# Editing a nanobody against a Clostridium CheW-like domain

A tyrosine is the lone aromatic residue in a site built largely from strands on the target, a CheW-like domain-containing protein from an unclassified Clostridium. The binder is a 122-residue nanobody. All structures and binding outcomes here are computed, and none is measured.

Target sequence: METPYMLIYTGNLYFLIETDRIEAVVSRQKRMSGEVPVFLLDRLCGLTGDGENEYVLLLNAGDAKFGIAVEMAEGLLNVKDTDQLFLPEEVRCRANQYLEAAVPIDREECPAAYCVNVLELYKKAVETEPSYWM

Starting nanobody: QVQLQESGGGLVQAGGSLRLSCAKSGRGIIFLSVGWFRQAPGKEREFVAAIGLLNDKTNYADSVKGRFTILRDKGMNTAYLQMNSLEPEDTAVYYCAADTRAKPNPETFEFWGQGTQVTVSS

This is the structural model for those sequences.
Amino acid sequence: METPYMLIYTGNLYFLIETDRIEAVVSRQKRMSGEVPVFLLDRLCGLTGDGENEYVLLLNAGDAKFGIAVEMAEGLLNVKDTDQLFLPEEVRCRANQYLEAAVPIDREECPAAYCVNVLELYKKAVETEPSYWM
Amino acid sequence: QVQLQESGGGLVQAGGSLRLSCAKSGRGIIFLSVGWFRQAPGKEREFVAAIGLLNDKTNYADSVKGRFTILRDKGMNTAYLQMNSLEPEDTAVYYCAADTRAKPNPETFEFWGQGTQVTVSS
């Protein structure tokens, strides 16, 4: 079985967001109702990227909506269930609950991407202050 | 600024085929949906076809089902409308439209091309 993801880049890492969670990808400059909190994904992950976070993915977390700002959204990747390397229990903690698996990708400089559990990411995000409202 | 550019329009005899292309140029915006619309003289613009770029789900107007096919390349930069078995009633200006939402309302697509004329002679 294969699941479609969007491949995104921020904080010098690649992440995979399931397409069913994505409602839109917009410019950081986009103005909306002012009711959608936006978080920097690299900051949520404790990372520091080299580029600007120019894109915002608008995500659904059940009934809630939020945005994550990222450096690049690079396209679609269909991921086979058998290619997912789930994080073992020994490395899981409160700080990484939103990461489900690593998936090999065809990138020389960074050969893996991390599947993100959007609901768990939202739970982590609401413990912090949003970077801005959109 | 991001722009949409249609190409491939022209004159064709009834029963013939044309393939329209819609190319995105510019940076800073990622489209998640693309559609084709058309407007004949004296008529309102009408929906023809759309494709979701995240899941390749397609929708067609009843008047073109089985004759037209919306396609896209593997990137998110080019969409096509393959039009077969053309009829004189298909004569119109065809517009490419795109949106940053995955499931936009067809009447509210945000980005539009300039249009390309398709003329089907009897």

Numbering runs sequentially along each chain and follows no antibody scheme. All edits are in the binder, and each design is compared with its parent, the best design so far. The starting nanobody has no reliably modelled binding pose.

## Design 1: R to W at position 101

Changing R to W at position 101, in CDR3, appears beneficial to predicted binding. A pose emerges in which W101 rests against target E23, A24, M32 and L58. The broad indole plausibly suits this mostly nonpolar patch better than a flexible, charged side chain. The edit is carried forward.

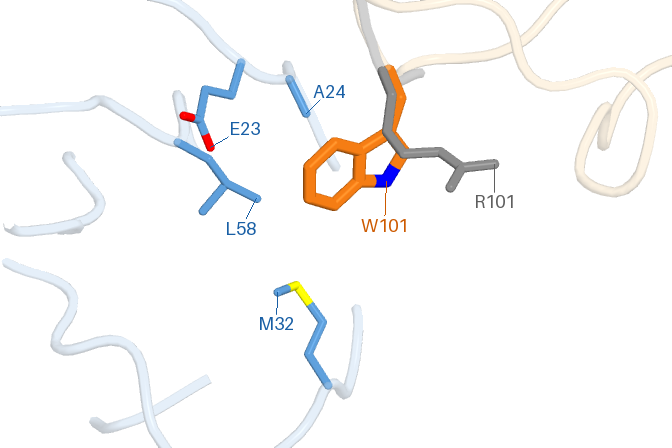
R to W at position 101 beside target E23, A24, M32 and L58, with the old side chain gray, the new one orange and target residues blue. These views use one predicted model apiece and draw its polar contacts as dashes; the text follows the consensus of the predictions, so the two can differ.

## Design 2: W to R at position 101, N to S at 105, F to Y at 109

The expected effect of these CDR3 edits on affinity is negligible. R101 retains only target A24 from the tryptophan's patch, and positions 105 and 109 make no lasting contact before or after. The contacts do not explain why the lost packing is tolerated. The parent stands.

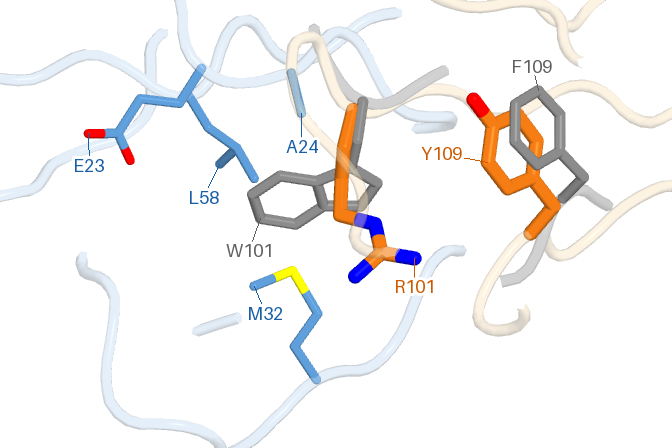
W to R at position 101 and F to Y at 109, with target E23, A24, M32 and L58.

## Design 3: R to Y at position 27

Replacing R with Y at position 27, in CDR1, has essentially no effect on predicted binding. Neither residue engages the target consistently, so the ring seems to find no surface to cover. R27 stays.

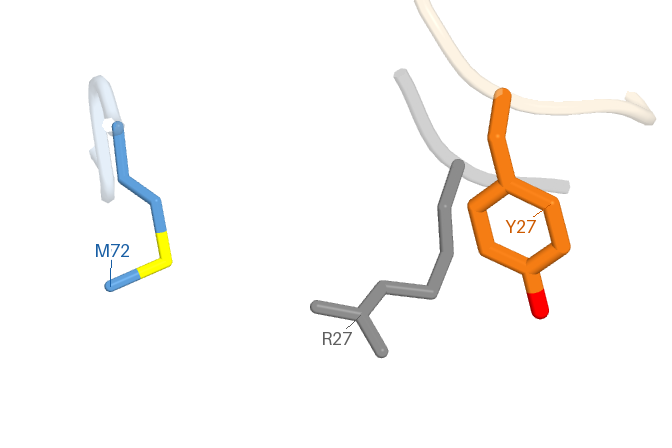
R to Y at position 27, with target M72.

## Design 4: L to M at position 54

Introducing M for L at position 54, in CDR2, decreases predicted affinity. The parent's L54 lies against target T19, I22 and L76, whereas the methionine design has no dependable pose. A longer, more flexible chain may fit this spot poorly. The edit is dropped.

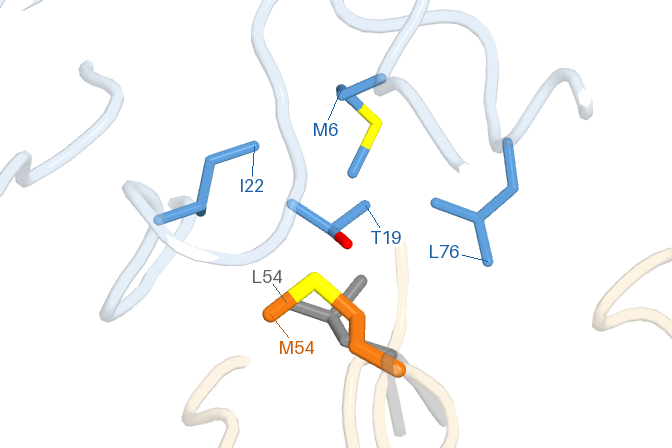
L to M at position 54, with target M6, T19, I22 and L76.

## Design 5: L to G at position 54

Changing L to G at the same position appears beneficial in the model. G54 makes no stable contact, but the neighboring binder L53 takes over target T19, I22 and L76. Glycine probably gives the loop the room or flexibility to seat a different leucine on this patch. This design becomes the parent.

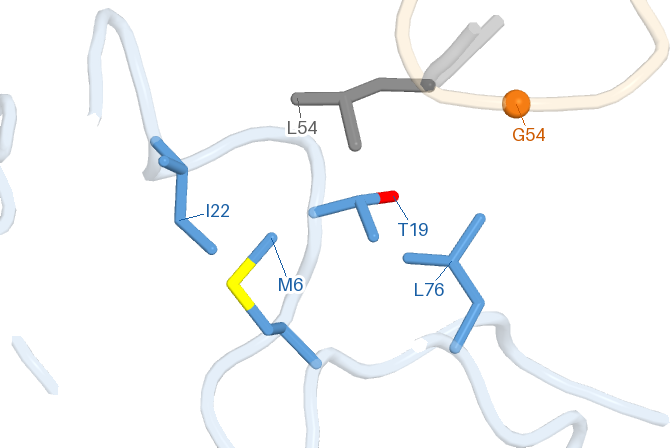
L to G at position 54, with target M6, T19, I22 and L76.

## Design 6: L to I at position 53

The predicted effect of L to I at position 53 is detrimental. Leucine reaches target M6, T19, I22 and L76, while isoleucine keeps only T19 and L76. Binder I30 moves from target V25 and Y55 to M6, and binder K74 trades its backbone hydrogen bond with target L76 for a salt bridge to E2. Branching nearer the backbone seems to shift the interface in this parent, which is retained.

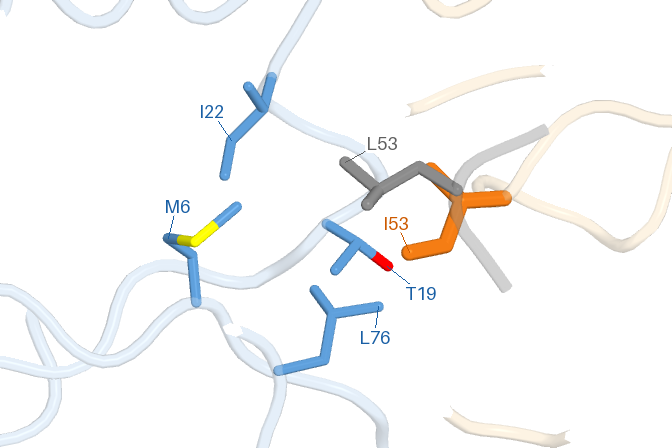
L to I at position 53, with target M6, T19, I22 and L76.

## Design 7: G to S at position 28, L to I at 53, A to N at 102

Together these edits improve predicted binding. I53 now covers target T19, I22 and L76, though not M6. N102 keeps alanine's backbone hydrogen bond with target E23 but loses its packing, and S28, like glycine, only grazes target Y55. New hydrogen bonds join the binder's R27 backbone to target Y55 and binder N55 to target D20.

Because isoleucine alone was unfavorable, its value apparently depends on the accompanying edits, whose contributions cannot be separated. All three are carried forward.

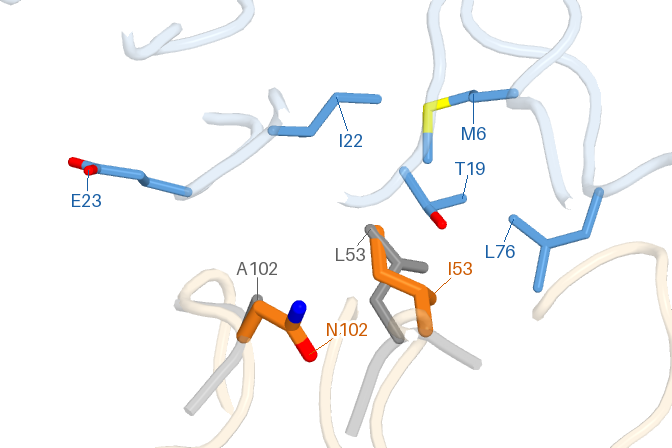
L to I at position 53 and A to N at 102, with target M6, T19, I22, E23 and L76.

## Design 8: K to T at position 57

Introducing T for K at position 57, in CDR2, increases predicted affinity. Neither residue holds a contact with the target, but nearby binder N55 exchanges its hydrogen bond to target D20 for packing on P4. The benefit may therefore come indirectly, through loop shape. T57 joins the parent.

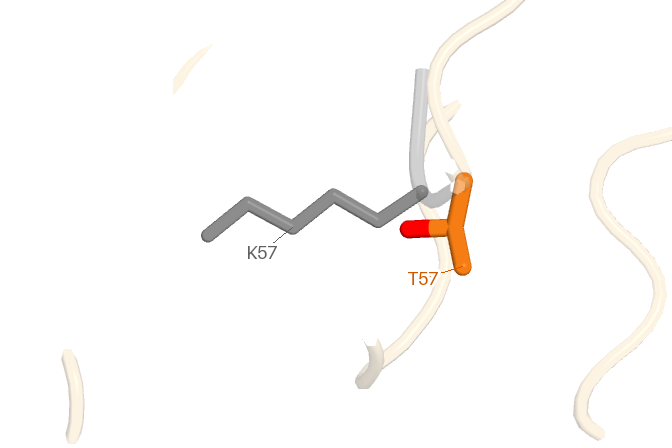
K to T at position 57, with no target residue close enough to be drawn.

## Design 9: S to Y at position 28

Changing S to Y at position 28 appears detrimental to predicted binding. The larger residue still only brushes target Y55, and the backbone hydrogen bond from binder R27 to that tyrosine disappears. The ring seems to disturb CDR1 without adding useful packing. S28 stays.

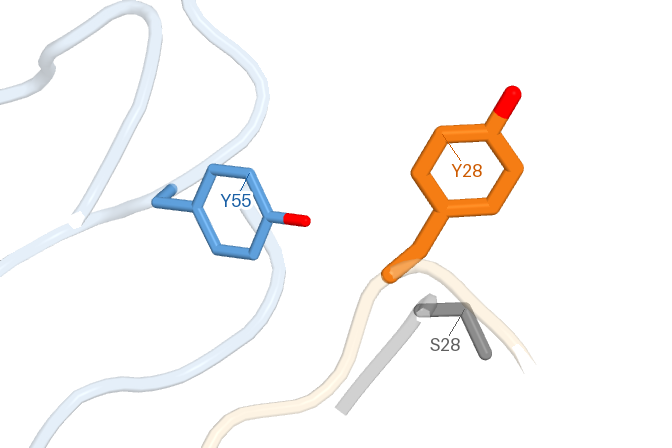
S to Y at position 28, with target Y55.

## Design 10: S to F at position 28, I to L at 53, G to D at 54

The expected effect of this combination on affinity is strongly detrimental. F28 gains packing on target E54 and Y55 and a backbone hydrogen bond to Y55, while binder R27 loses its own. L53 gives up target I22, D54 skims P4 and T19 as glycine did, and binder N55 leaves P4. New contacts from binder N102 to target T19, I22 and E23 evidently do not compensate. No single edit can be blamed, and none is kept.

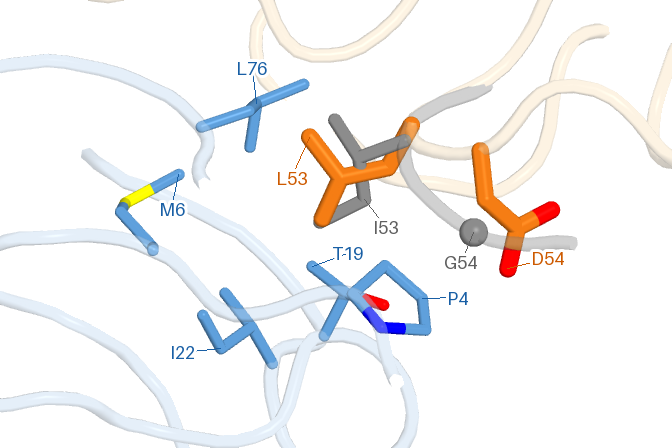
I to L at position 53 and G to D at 54, with target P4, M6, T19, I22 and L76.

## Design 11: T to I at position 100

Replacing T with I at position 100, in CDR3, greatly weakens predicted binding. T100 pairs backbone to backbone with target V25, whereas I100 makes only glancing contact with target E23 through V26 and K30. The bulkier side chain probably holds the backbones apart, and added contacts from binder N102 to target I22 and E23 do not rescue the design. T100 is retained.

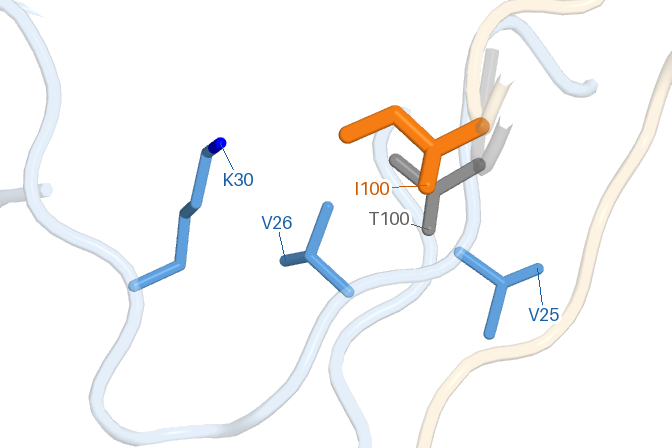
T to I at position 100, with target V25, V26 and K30.

## Design 12: L to P at position 32

Introducing P for L at position 32, in CDR1, lowers predicted affinity. Leucine spans target A24 and V25, but proline reaches only V25. Binder I30 loses target V25 and Y55 as binder I29 moves onto V26 and Y55, and binder K74 stops packing on target L76. Proline's short reach and rigid backbone may both contribute. The parent is unchanged.

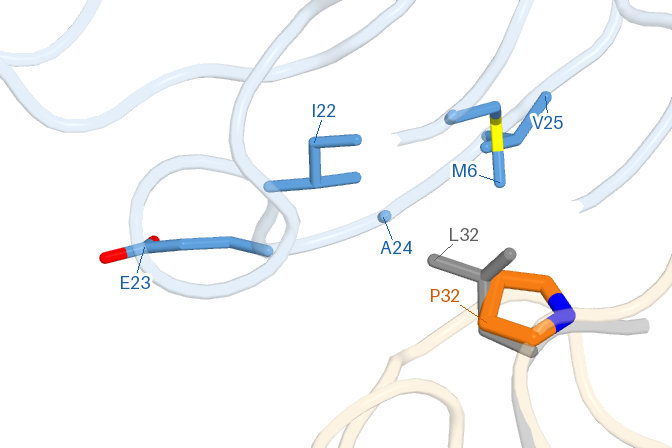
L to P at position 32, with target M6, I22, E23, A24 and V25.

## Design 13: L to V at position 32, I to T at 53, T to S at 100

This set of edits appears detrimental to modelled binding. V32 loses target A24, T53 loses target I22, and binder K74 no longer packs on target L76, although binder N102 gains contacts. S100 preserves the backbone bond with target V25. Reduced nonpolar coverage is a plausible cause, but the edits are not isolated, and all are discarded.

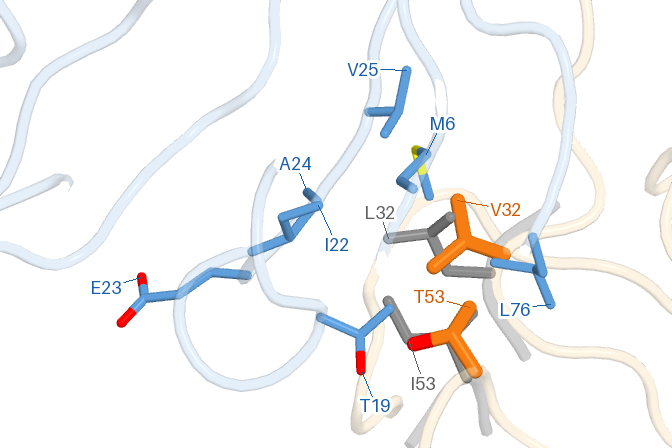
I to T at position 53 and L to V at 32, with target M6, T19, I22, E23, A24, V25 and L76.

## Design 14: I to W at position 53

The predicted effect of I to W at position 53 is severely detrimental. Isoleucine's packing on target T19, I22 and L76 gives way to a complex with no credible pose, suggesting that the indole is too large here. I53 stays.

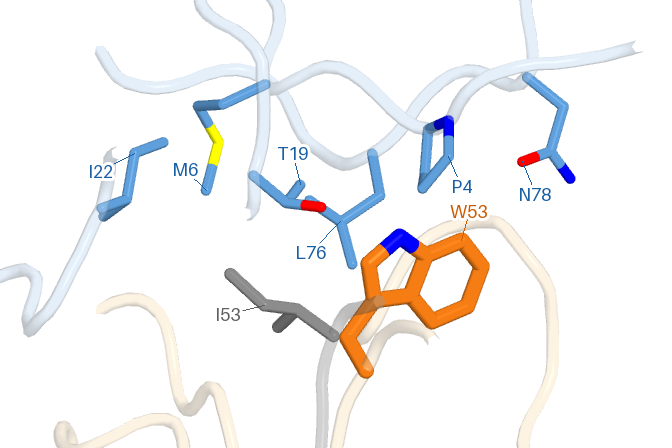
I to W at position 53, with target P4, M6, T19, I22, L76 and N78.

## Design 15: W to Y at position 101

Replacing W with Y at position 101 has no clear effect on predicted binding. Tyrosine keeps target A24 and L58 while releasing E23 and M32, so partial coverage of this patch seems sufficient. The parent keeps W101.

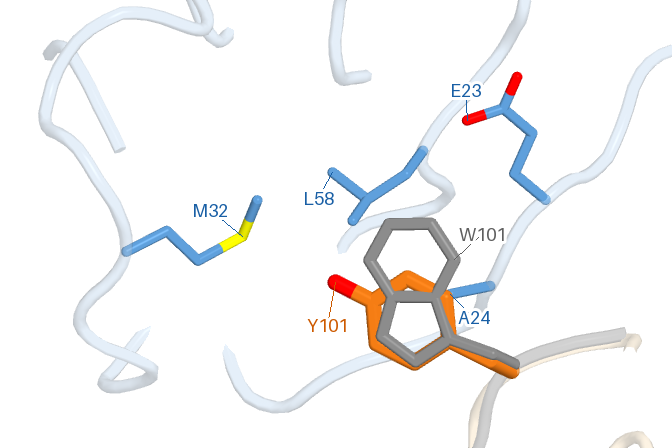
W to Y at position 101, with target E23, A24, M32 and L58.

## Design 16: I to L at position 53

Introducing L for I at position 53 sharply decreases predicted affinity. Leucine loses target T19 and I22 and scarcely meets L76. Binder I30 moves from target V25 and Y55 to M6, and the backbone bond to Y55 passes from binder R27 to S28. The preference is the reverse of that in design 6, so the better isomer apparently depends on the surrounding loops. I53 is retained.

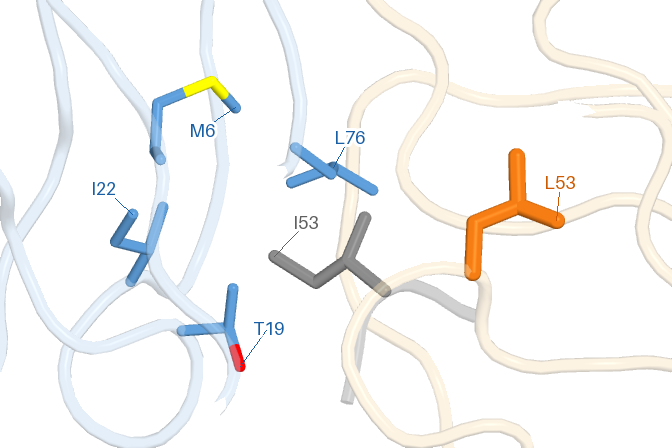
I to L at position 53, with target M6, T19, I22 and L76.

## Design 17: I to Y at position 53, N to F at 55, T to V at 100

These edits together appear highly detrimental to predicted binding. No trustworthy pose remains to replace the parent's contacts from I53 to target T19, I22 and L76, from N55 to P4, and from T100 to V25. Crowding by the new rings is plausible, but valine also removes a hydroxyl, and the causes cannot be separated. None is kept.

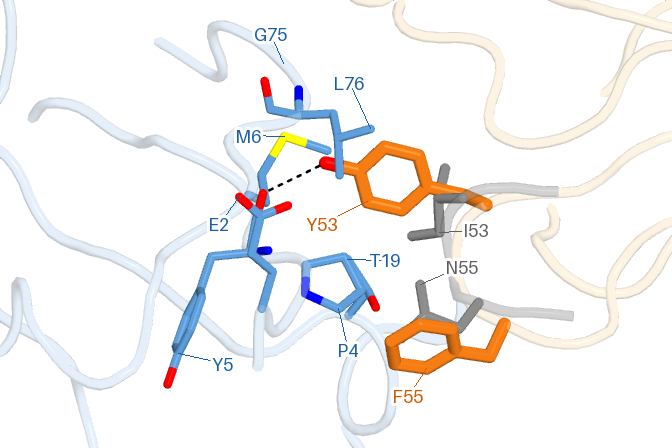
I to Y at position 53 and N to F at 55, with target E2, P4, Y5, M6, T19, G75 and L76.

## The final design

Design 8 is the best overall, with a confidently modelled interface and far better predicted binding than the start. It carries S28, I53, G54, T57, W101 and N102.

Final nanobody: QVQLQESGGGLVQAGGSLRLSCAKSGRSIIFLSVGWFRQAPGKEREFVAAIGIGNDTTNYADSVKGRFTILRDKGMNTAYLQMNSLEPEDTAVYYCAADTWNKPNPETFEFWGQGTQVTVSS

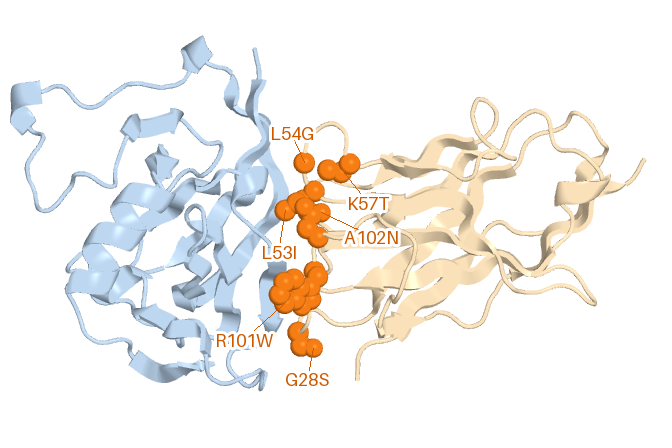
The whole final complex, with the target pale blue, the binder pale orange and side chains that differ from the start as orange spheres.

## What the target wants from a binder

The predictions favor backbone pairing flanked by well-fitted nonpolar side chains. In CDR3, binder T100 and N102 bond to the backbones of target V25 and E23, and a small hydroxyl-bearing residue at 100 preserves that pairing. Position 101 suits W or Y over target A24 and L58, although arginine is tolerated in one combination.

In CDR2, the models favor a medium aliphatic residue at 53 against target T19, I22 and L76, specifically isoleucine in the final setting, supported by G54 and T57. In CDR1, binder L32 covers target A24 and V25, I30 meets V25, Y55 and A73, and the R27 backbone bonds to Y55. Binder framework residues K74 and M76, never edited, also rest on target L76.

The predictions disfavor aromatic bulk at binder positions 28 and 53, methionine at 54, proline at 32 and isoleucine at 100. New contacts tend to bring no predicted gain when they displace the established backbone bonds and packing.